# Side-chain swaps in a minibinder for a YheC/D like ATP-grasp

The target is the YheC/D like ATP-grasp from Anaerobranca californiensis.

Target sequence: MLLQKKTEGYSIANKTIDKPIEFSAIEEVVGHIKGFSKGYLVQEFIDNKRVGTNFFDIRIYVQKNLWGRWQVTGGISRIAVNKSFITNLVKKVVDFSEPLKGHYCPKLQVDIIDTLETISLQVANILDEKLGPLGELAVDYCIGLNDQPYIIEVNGKPMKTIAKRLQSPTLYNNLYLRPMEYAYYLAKKNNTP

Starting binder: NYKSYFRSMAEEIAEEYKEEFEENVGDDDEKKEKWEEQEEDFWDVVEDILDFFDDGDDDDDDDDDDEKFMKLLKEIIKTINSFEKLI

Here is the predicted structure of the unmutated complex.
Amino acid sequence: MLLQKKTEGYSIANKTIDKPIEFSAIEEVVGHIKGFSKGYLVQEFIDNKRVGTNFFDIRIYVQKNLWGRWQVTGGISRIAVNKSFITNLVKKVVDFSEPLKGHYCPKLQVDIIDTLETISLQVANILDEKLGPLGELAVDYCIGLNDQPYIIEVNGKPMKTIAKRLQSPTLYNNLYLRPMEYAYYLAKKNNTP
Amino acid sequence: NYKSYFRSMAEEIAEEYKEEFEENVGDDDEKKEKWEEQEEDFWDVVEDILDFFDDGDDDDDDDDDDEKFMKLLKEIIKTINSFEKLI
Repeated sequence: MLLQKKTEGYSIANKTIDKPIEFSAIEEVVGHIKGFSKGYLVQEFIDNKRVGTNFFDIRIYVQKNLWGRWQVTGGISRIAVNKSFITNLVKKVVDFSEPLKGHYCPKLQVDIIDTLETISLQVANILDEKLGPLGELAVDYCIGLNDQPYIIEVNGKPMKTIAKRLQSPTLYNNLYLRPMEYAYYLAKKNNTP
Repeated sequence: NYKSYFRSMAEEIAEEYKEEFEENVGDDDEKKEKWEEQEEDFWDVVEDILDFFDDGDDDDDDDDDDEKFMKLLKEIIKTINSFEKLI
């Protein structure tokens, strides 16, 4: 669901409804939202880089390994169907570096990749400390028009089967392997007093 | 709670593949039977790994435990990839 402030009011768009609902005042928006039977998360909408006209995100998987250490396992990019502002309507899944090739030279691609991986590890360490123990996360990003990465979402139980849509089995196999390595690490740790 | 963590991960894998099987294959009885056989094989390997975790507490420790675990990981990856072939 997308809320927009417009010159003369507000609009709400839903991915399942093609036409937005228009409002003239913020109080009407609040009244509409209070009618929802479920809780929603409200977040800032970032206008962002695209592949052609298609929105994409980047998902970085981070998992603890055989030594109990956070590690980037890999990542994907979901390219949305035409003009969708959400990636749940997925046209294509590619390696997370692929959308960068249309926007950046190889050196900047490496810099952005390093940044995404570093932030993902930092997020994992912070959340593990505050909410832990955790064994895996996925961090979803978009790239703003200012070329900065923005975190869209952090998932504690990331879907793994979507990675099979990549042609290479390496990420897919590692997504299952690493949690089992971590379980073994925990088993060895529990033999101490 | 390493057993609970491992069992939860195995349940998530099985659930995710079951949903995909039902979406892509439907009511083909031959494929349903093969799927049930594959589910049994998967859970057999999961139980072997859980048993390995219990035996690790009873043994004098040596480096062979790591090798045994890696063999079990190869087995479970094979069973996961076998789900994929049925879809």

All structures and changes in binding described here are computed predictions, untested by experiment.

## Helix 1 and the approach to helix 3

Problem 1. How does the starting binder respond to E16D in helix 1?

Solution. Predicted affinity is about unchanged. Binder E16 touches target M159 and T161 and hydrogen-bonds to T161 and the backbone at K160 and T161. The shorter aspartate still touches T161 but bonds to target Y176 instead, while binder E20 loses its bond to T161. Gains may offset losses, and the start remains the working design.

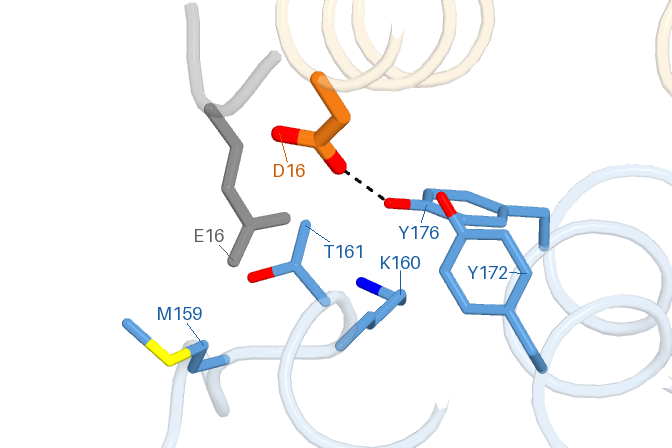
E16D near target M159, K160, T161, Y172 and Y176, with the old side chain gray, the new one orange and target residues blue. Each close-up shows one of several predicted models, with close polar atoms joined by dashes; the discussion ignores those that don't recur across predictions.

Problem 2. What follows when D61N removes a charge from a binder loop?

Solution. The predicted effect is neutral. Neither side chain makes lasting contact with the target, which probably explains why. The swap is not kept.

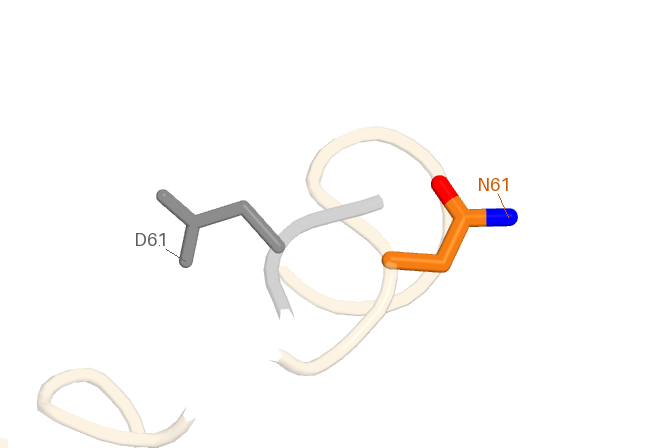
D61N, with the old binder laid onto the new pose and no target residue close enough to draw.

Problem 3. What does D66Y do in helix 3?

Solution. It performs about equally in silico and is set aside. Binder D66 hydrogen-bonds to target Y184 through both side chain and backbone, whereas tyrosine only rests against it. A new salt bridge from binder D65 to target K188 may compensate.

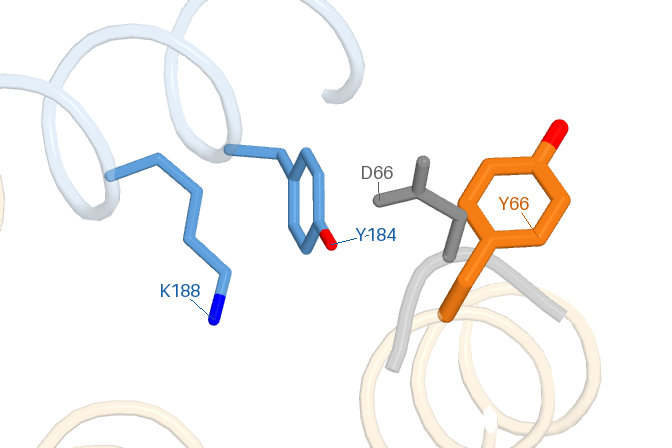
D66Y beside target Y184 and K188.

Problem 4. E16F puts an aromatic ring on helix 1. How does it fare?

Solution. By the model, binding is about as likely as before. The pose shifts, and the position trades its hydrogen bonds around target T161 for packing against target K164, P169 and Y172. It appears to tolerate quite different chemistries, and E16 stays.

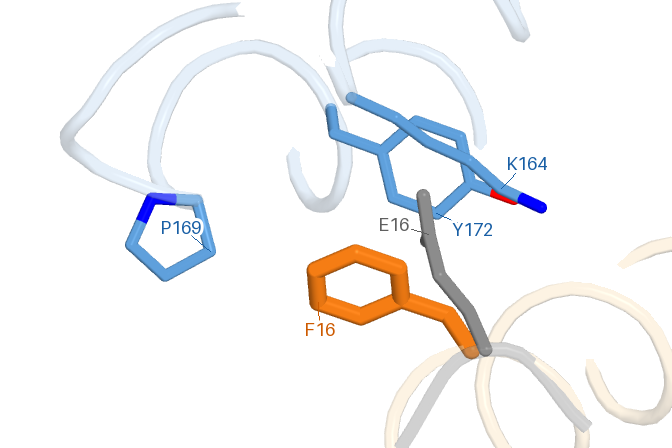
E16F near target K164, P169 and Y172, with the old binder laid onto the new pose.

Problem 5. I13L moves a side-chain branch in helix 1. What happens?

Solution. Predicted affinity increases greatly, and the swap enters the working design. Binder I13 touches target Y176, while leucine reaches both Y172 and Y176. The pose shifts, bringing binder M9 against target Y176 too.

Binder Y2 also gains a hydrogen bond to target N190, and binder E12 leaves the like charge of target E136. Both changes occur in round 4 without benefit, so a better hydrophobic fit against the target tyrosines is the likelier explanation.

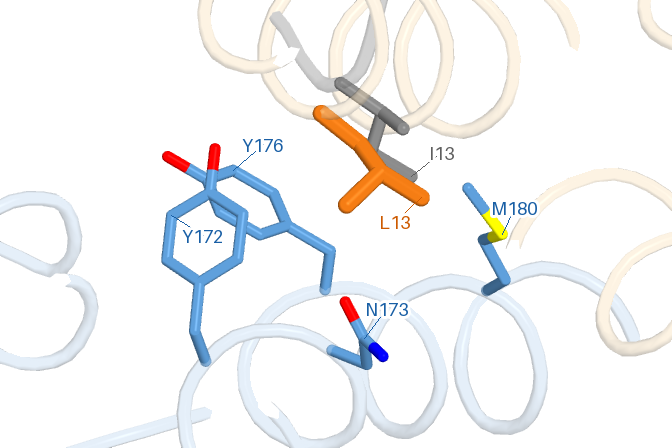
I13L among target Y172, N173, Y176 and M180, with the old binder laid onto the new pose.

## The face of helix 3

Problem 6. What does the same exchange do in helix 3, as I80L?

Solution. Predicted affinity holds about steady, so I80 stays. Isoleucine only grazes target N173 and L177. Leucine settles against N173, but binder E84 loses its hydrogen bond to that residue. The worth of moving a branch evidently depends on its surroundings.

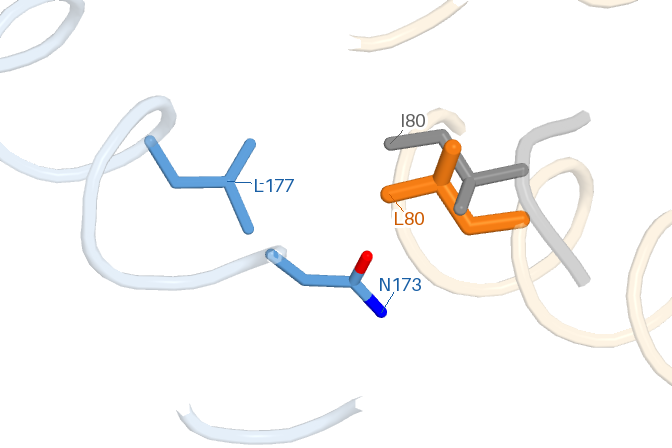
I80L beside target N173 and L177.

Problem 7. Farther along helix 3, how does E84L compare with the working design?

Solution. It underperforms by a wide margin in silico and is dropped. Leucine preserves the contact with target P169 but cannot make glutamate's hydrogen bond to target N173. That bond also disappears in round 6 at no clear cost, so it is unlikely to be the whole reason. Other losses may contribute: binder Y17 leaves target K164, and the backbone of binder D66 no longer bonds to target Y184.

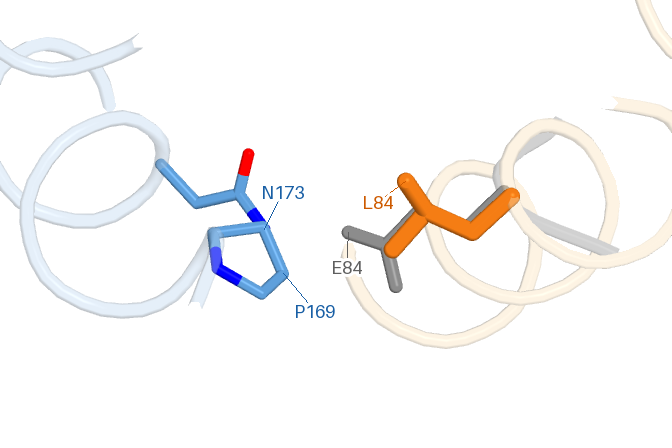
E84L beside target P169 and N173.

Problem 8. F69W enlarges a ring on helix 3. What is the effect?

Solution. The design is far less likely to bind, by the model, and F69 stays. Phenylalanine nestles against target L66, E181 and Y184. With tryptophan, the binder cannot be placed reliably, so crowding by the larger ring is only a guess.

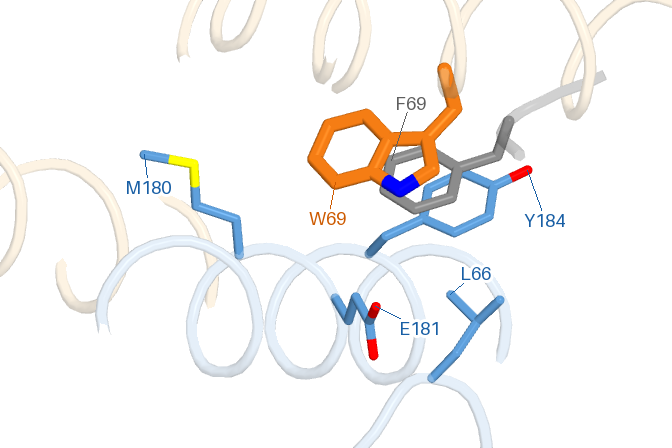
F69W with target L66, M180, E181 and Y184.

Problem 9. What about a flexible, charged side chain there, F69R?

Solution. The predicted effect is strongly negative, and the swap is discarded. Arginine could in principle pair with target E181, but no trustworthy arrangement of the complex emerges. Together with round 8, this suggests that the site suits both the size and the nonpolar character of phenylalanine.

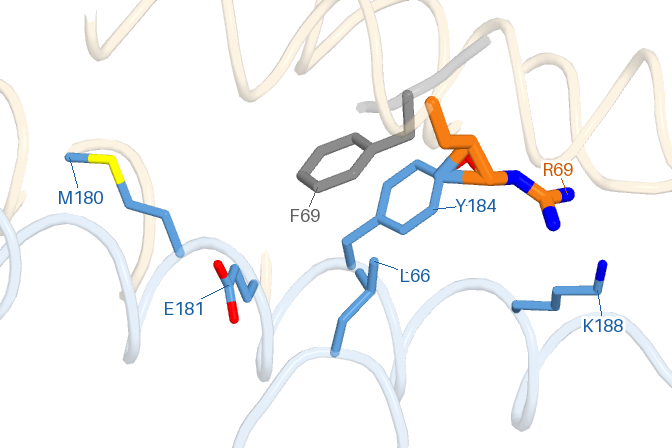
F69R with target L66, M180, E181, Y184 and K188.

## The middle of helix 1

Problem 10. E12D shortens an acidic side chain on helix 1. What results?

Solution. Predicted affinity decreases sharply, so E12 is retained. Both glutamate and aspartate lie against target Y176, and the contacts do not explain the drop. Aspartate's generally lower preference for helices is a possible cause, although it is tolerated at binder position 16.

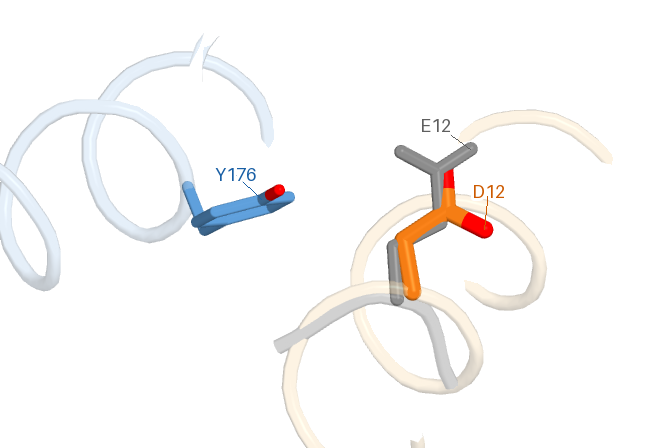
E12D beside target Y176.

Problem 11. How does M9K, a turn earlier in that helix, perform?

Solution. It underperforms heavily in silico and is not kept. Binder M9 lies across target Y176, P179 and M180. Lysine retains only P179 from that patch and forms a salt bridge with target E136. Binder E12 leaves target Y176 to pair with target K160, and binder L13 loses target Y172. The new charge pairs apparently cannot repay the lost nonpolar packing.

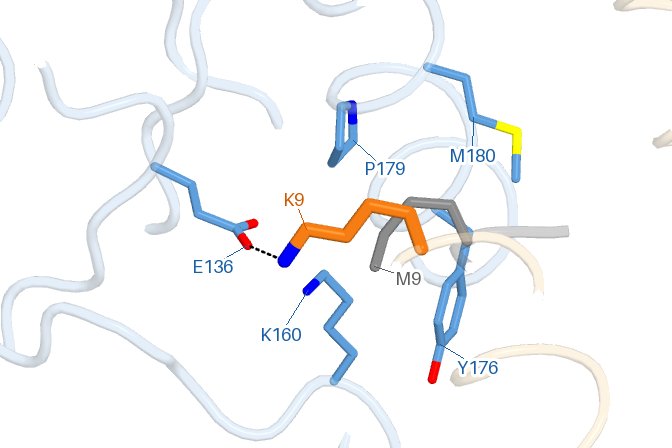
M9K among target E136, K160, Y176, P179 and M180.

## Helix 3 and the loop before it

Problem 12. I77R puts a charge on helix 3. How does the design respond?

Solution. It is more likely to bind, by the model, and R77 joins L13 in the working design. Isoleucine touches target L177, whereas arginine hydrogen-bonds to target N174. Its long stem and polar tip plausibly suit a spot where nonpolar and polar target residues meet. Other contacts move too: binder Y5 gains target A183, while binder Y2 loses its bond to target N190.

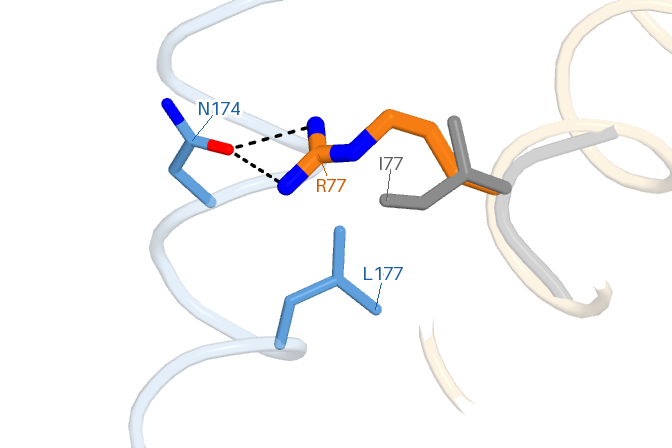
I77R beside target N174 and L177.

Problem 13. What comes of G56I, in the loop after helix 2?

Solution. The predicted effect is positive, and I56 is carried forward. Glycine has no lasting contact with the target. Isoleucine fits against target Y184, A187, K188 and N191, and its backbone hydrogen-bonds to N191. Binder D66 also gains a hydrogen bond to target W67. The benefit probably comes from covering more of the target helix from a previously idle position.

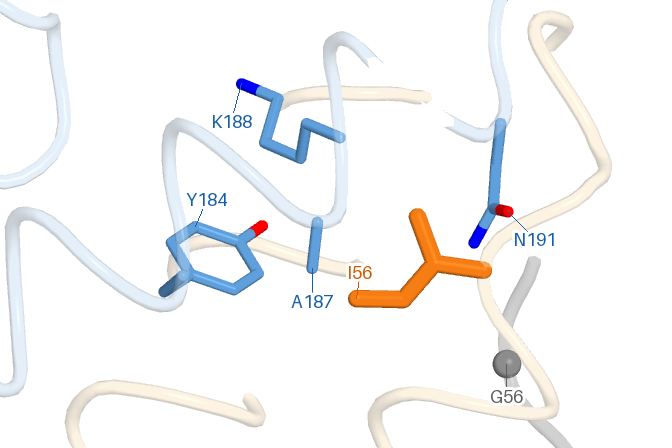
G56I among target Y184, A187, K188 and N191.

Problem 14. L73M places an unbranched side chain in helix 3. What changes?

Solution. Predicted affinity hardly moves, and L73 stays. Methionine keeps leucine's contacts with target L177 and M180 but misses E181, and the bond from binder D66 to target W67 disappears. Either hydrophobic side chain seems adequate for this patch.

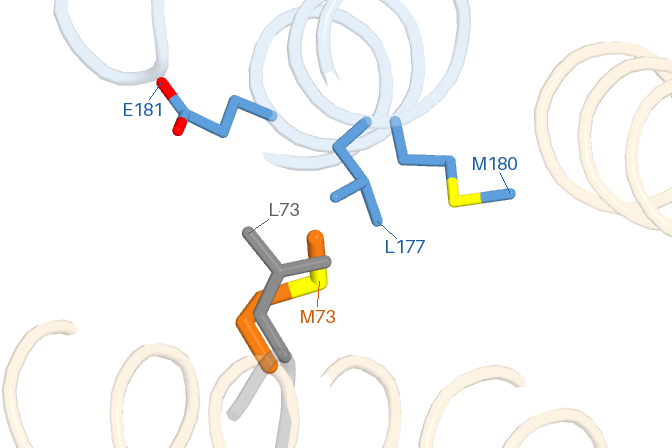
L73M beside target L177, M180 and E181.

## The edges of the interface

Problem 15. Y17F removes a hydroxyl from helix 1. What is the outcome?

Solution. Predicted affinity decreases, so Y17 remains. Tyrosine leans on target K164 and Y172 and hydrogen-bonds to target N173, while phenylalanine merely brushes N173. Binder M9 also loses target Y176, and binder L13 loses its backbone bond to target Y172. The hydroxyl may hold this stretch in place, a role that a new salt bridge from binder E16 to target K164 does not seem to fill.

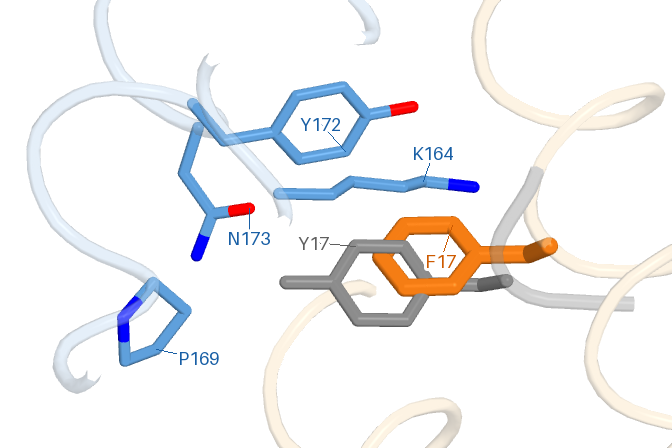
Y17F near target K164, P169, Y172 and N173.

Problem 16. What does D59A do in the loop between helices 2 and 3?

Solution. The predicted effect is neutral, and the swap is left out. Neither residue engages the target steadily. Neighboring binder D58 picks up a contact with target N191, to no evident advantage.

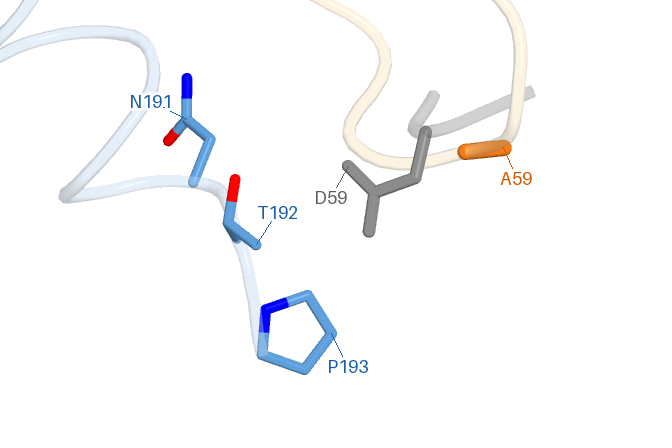
D59A with target N191, T192 and P193.

Problem 17. How does Y2W fare at the start of helix 1?

Solution. It underperforms in silico, and Y2 is kept. Both rings sit against target L186, A187 and N190. The bond from binder D66 to target W67 is lost, but that is harmless in round 14, so the contacts leave this result unexplained.

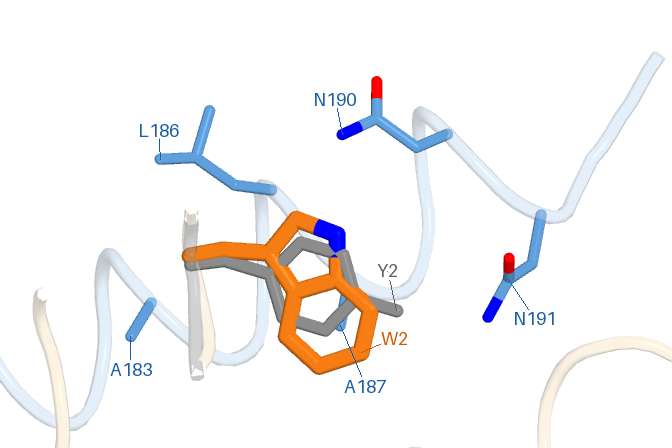
Y2W near target A183, L186, A187, N190 and N191.

## The whole interface

The best design carries I13L, G56I and I77R, and it far outperforms the start in silico.

Final binder: NYKSYFRSMAEELAEEYKEEFEENVGDDDEKKEKWEEQEEDFWDVVEDILDFFDDIDDDDDDDDDDEKFMKLLKEIRKTINSFEKLI

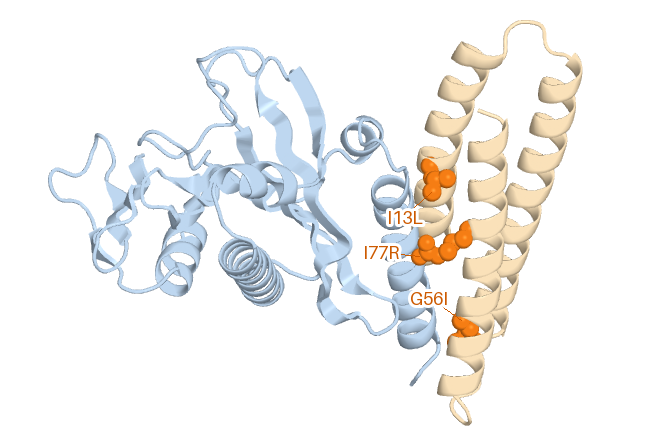
The final complex, with the target pale blue, the binder pale orange and side chains that differ from the start as orange spheres.

The predictions favor a binder that covers the target's helical surface from Y172 to N191 with closely fitted nonpolar side chains. Leucine at binder position 13 and methionine at 9 serve the patch around target Y176. Leucine or methionine at 73 covers target L177 and M180. Phenylalanine at 69 and isoleucine at 56 gather around target Y184, alongside binder F52 and F53, which no round varies.

Around that core, the predictions favor polar groups with reach: tyrosine at binder position 17 and glutamate at 84 for target N173, and arginine at 77 for target N174. They also prefer glutamate to aspartate at binder position 12, and tyrosine to tryptophan at 2, for unclear reasons.

They disfavor lysine at binder position 9 despite its salt bridge, tryptophan or arginine at 69, phenylalanine at 17 and leucine at 84. The swaps tried at 16, 59, 61, 66 and 80 make little predicted difference.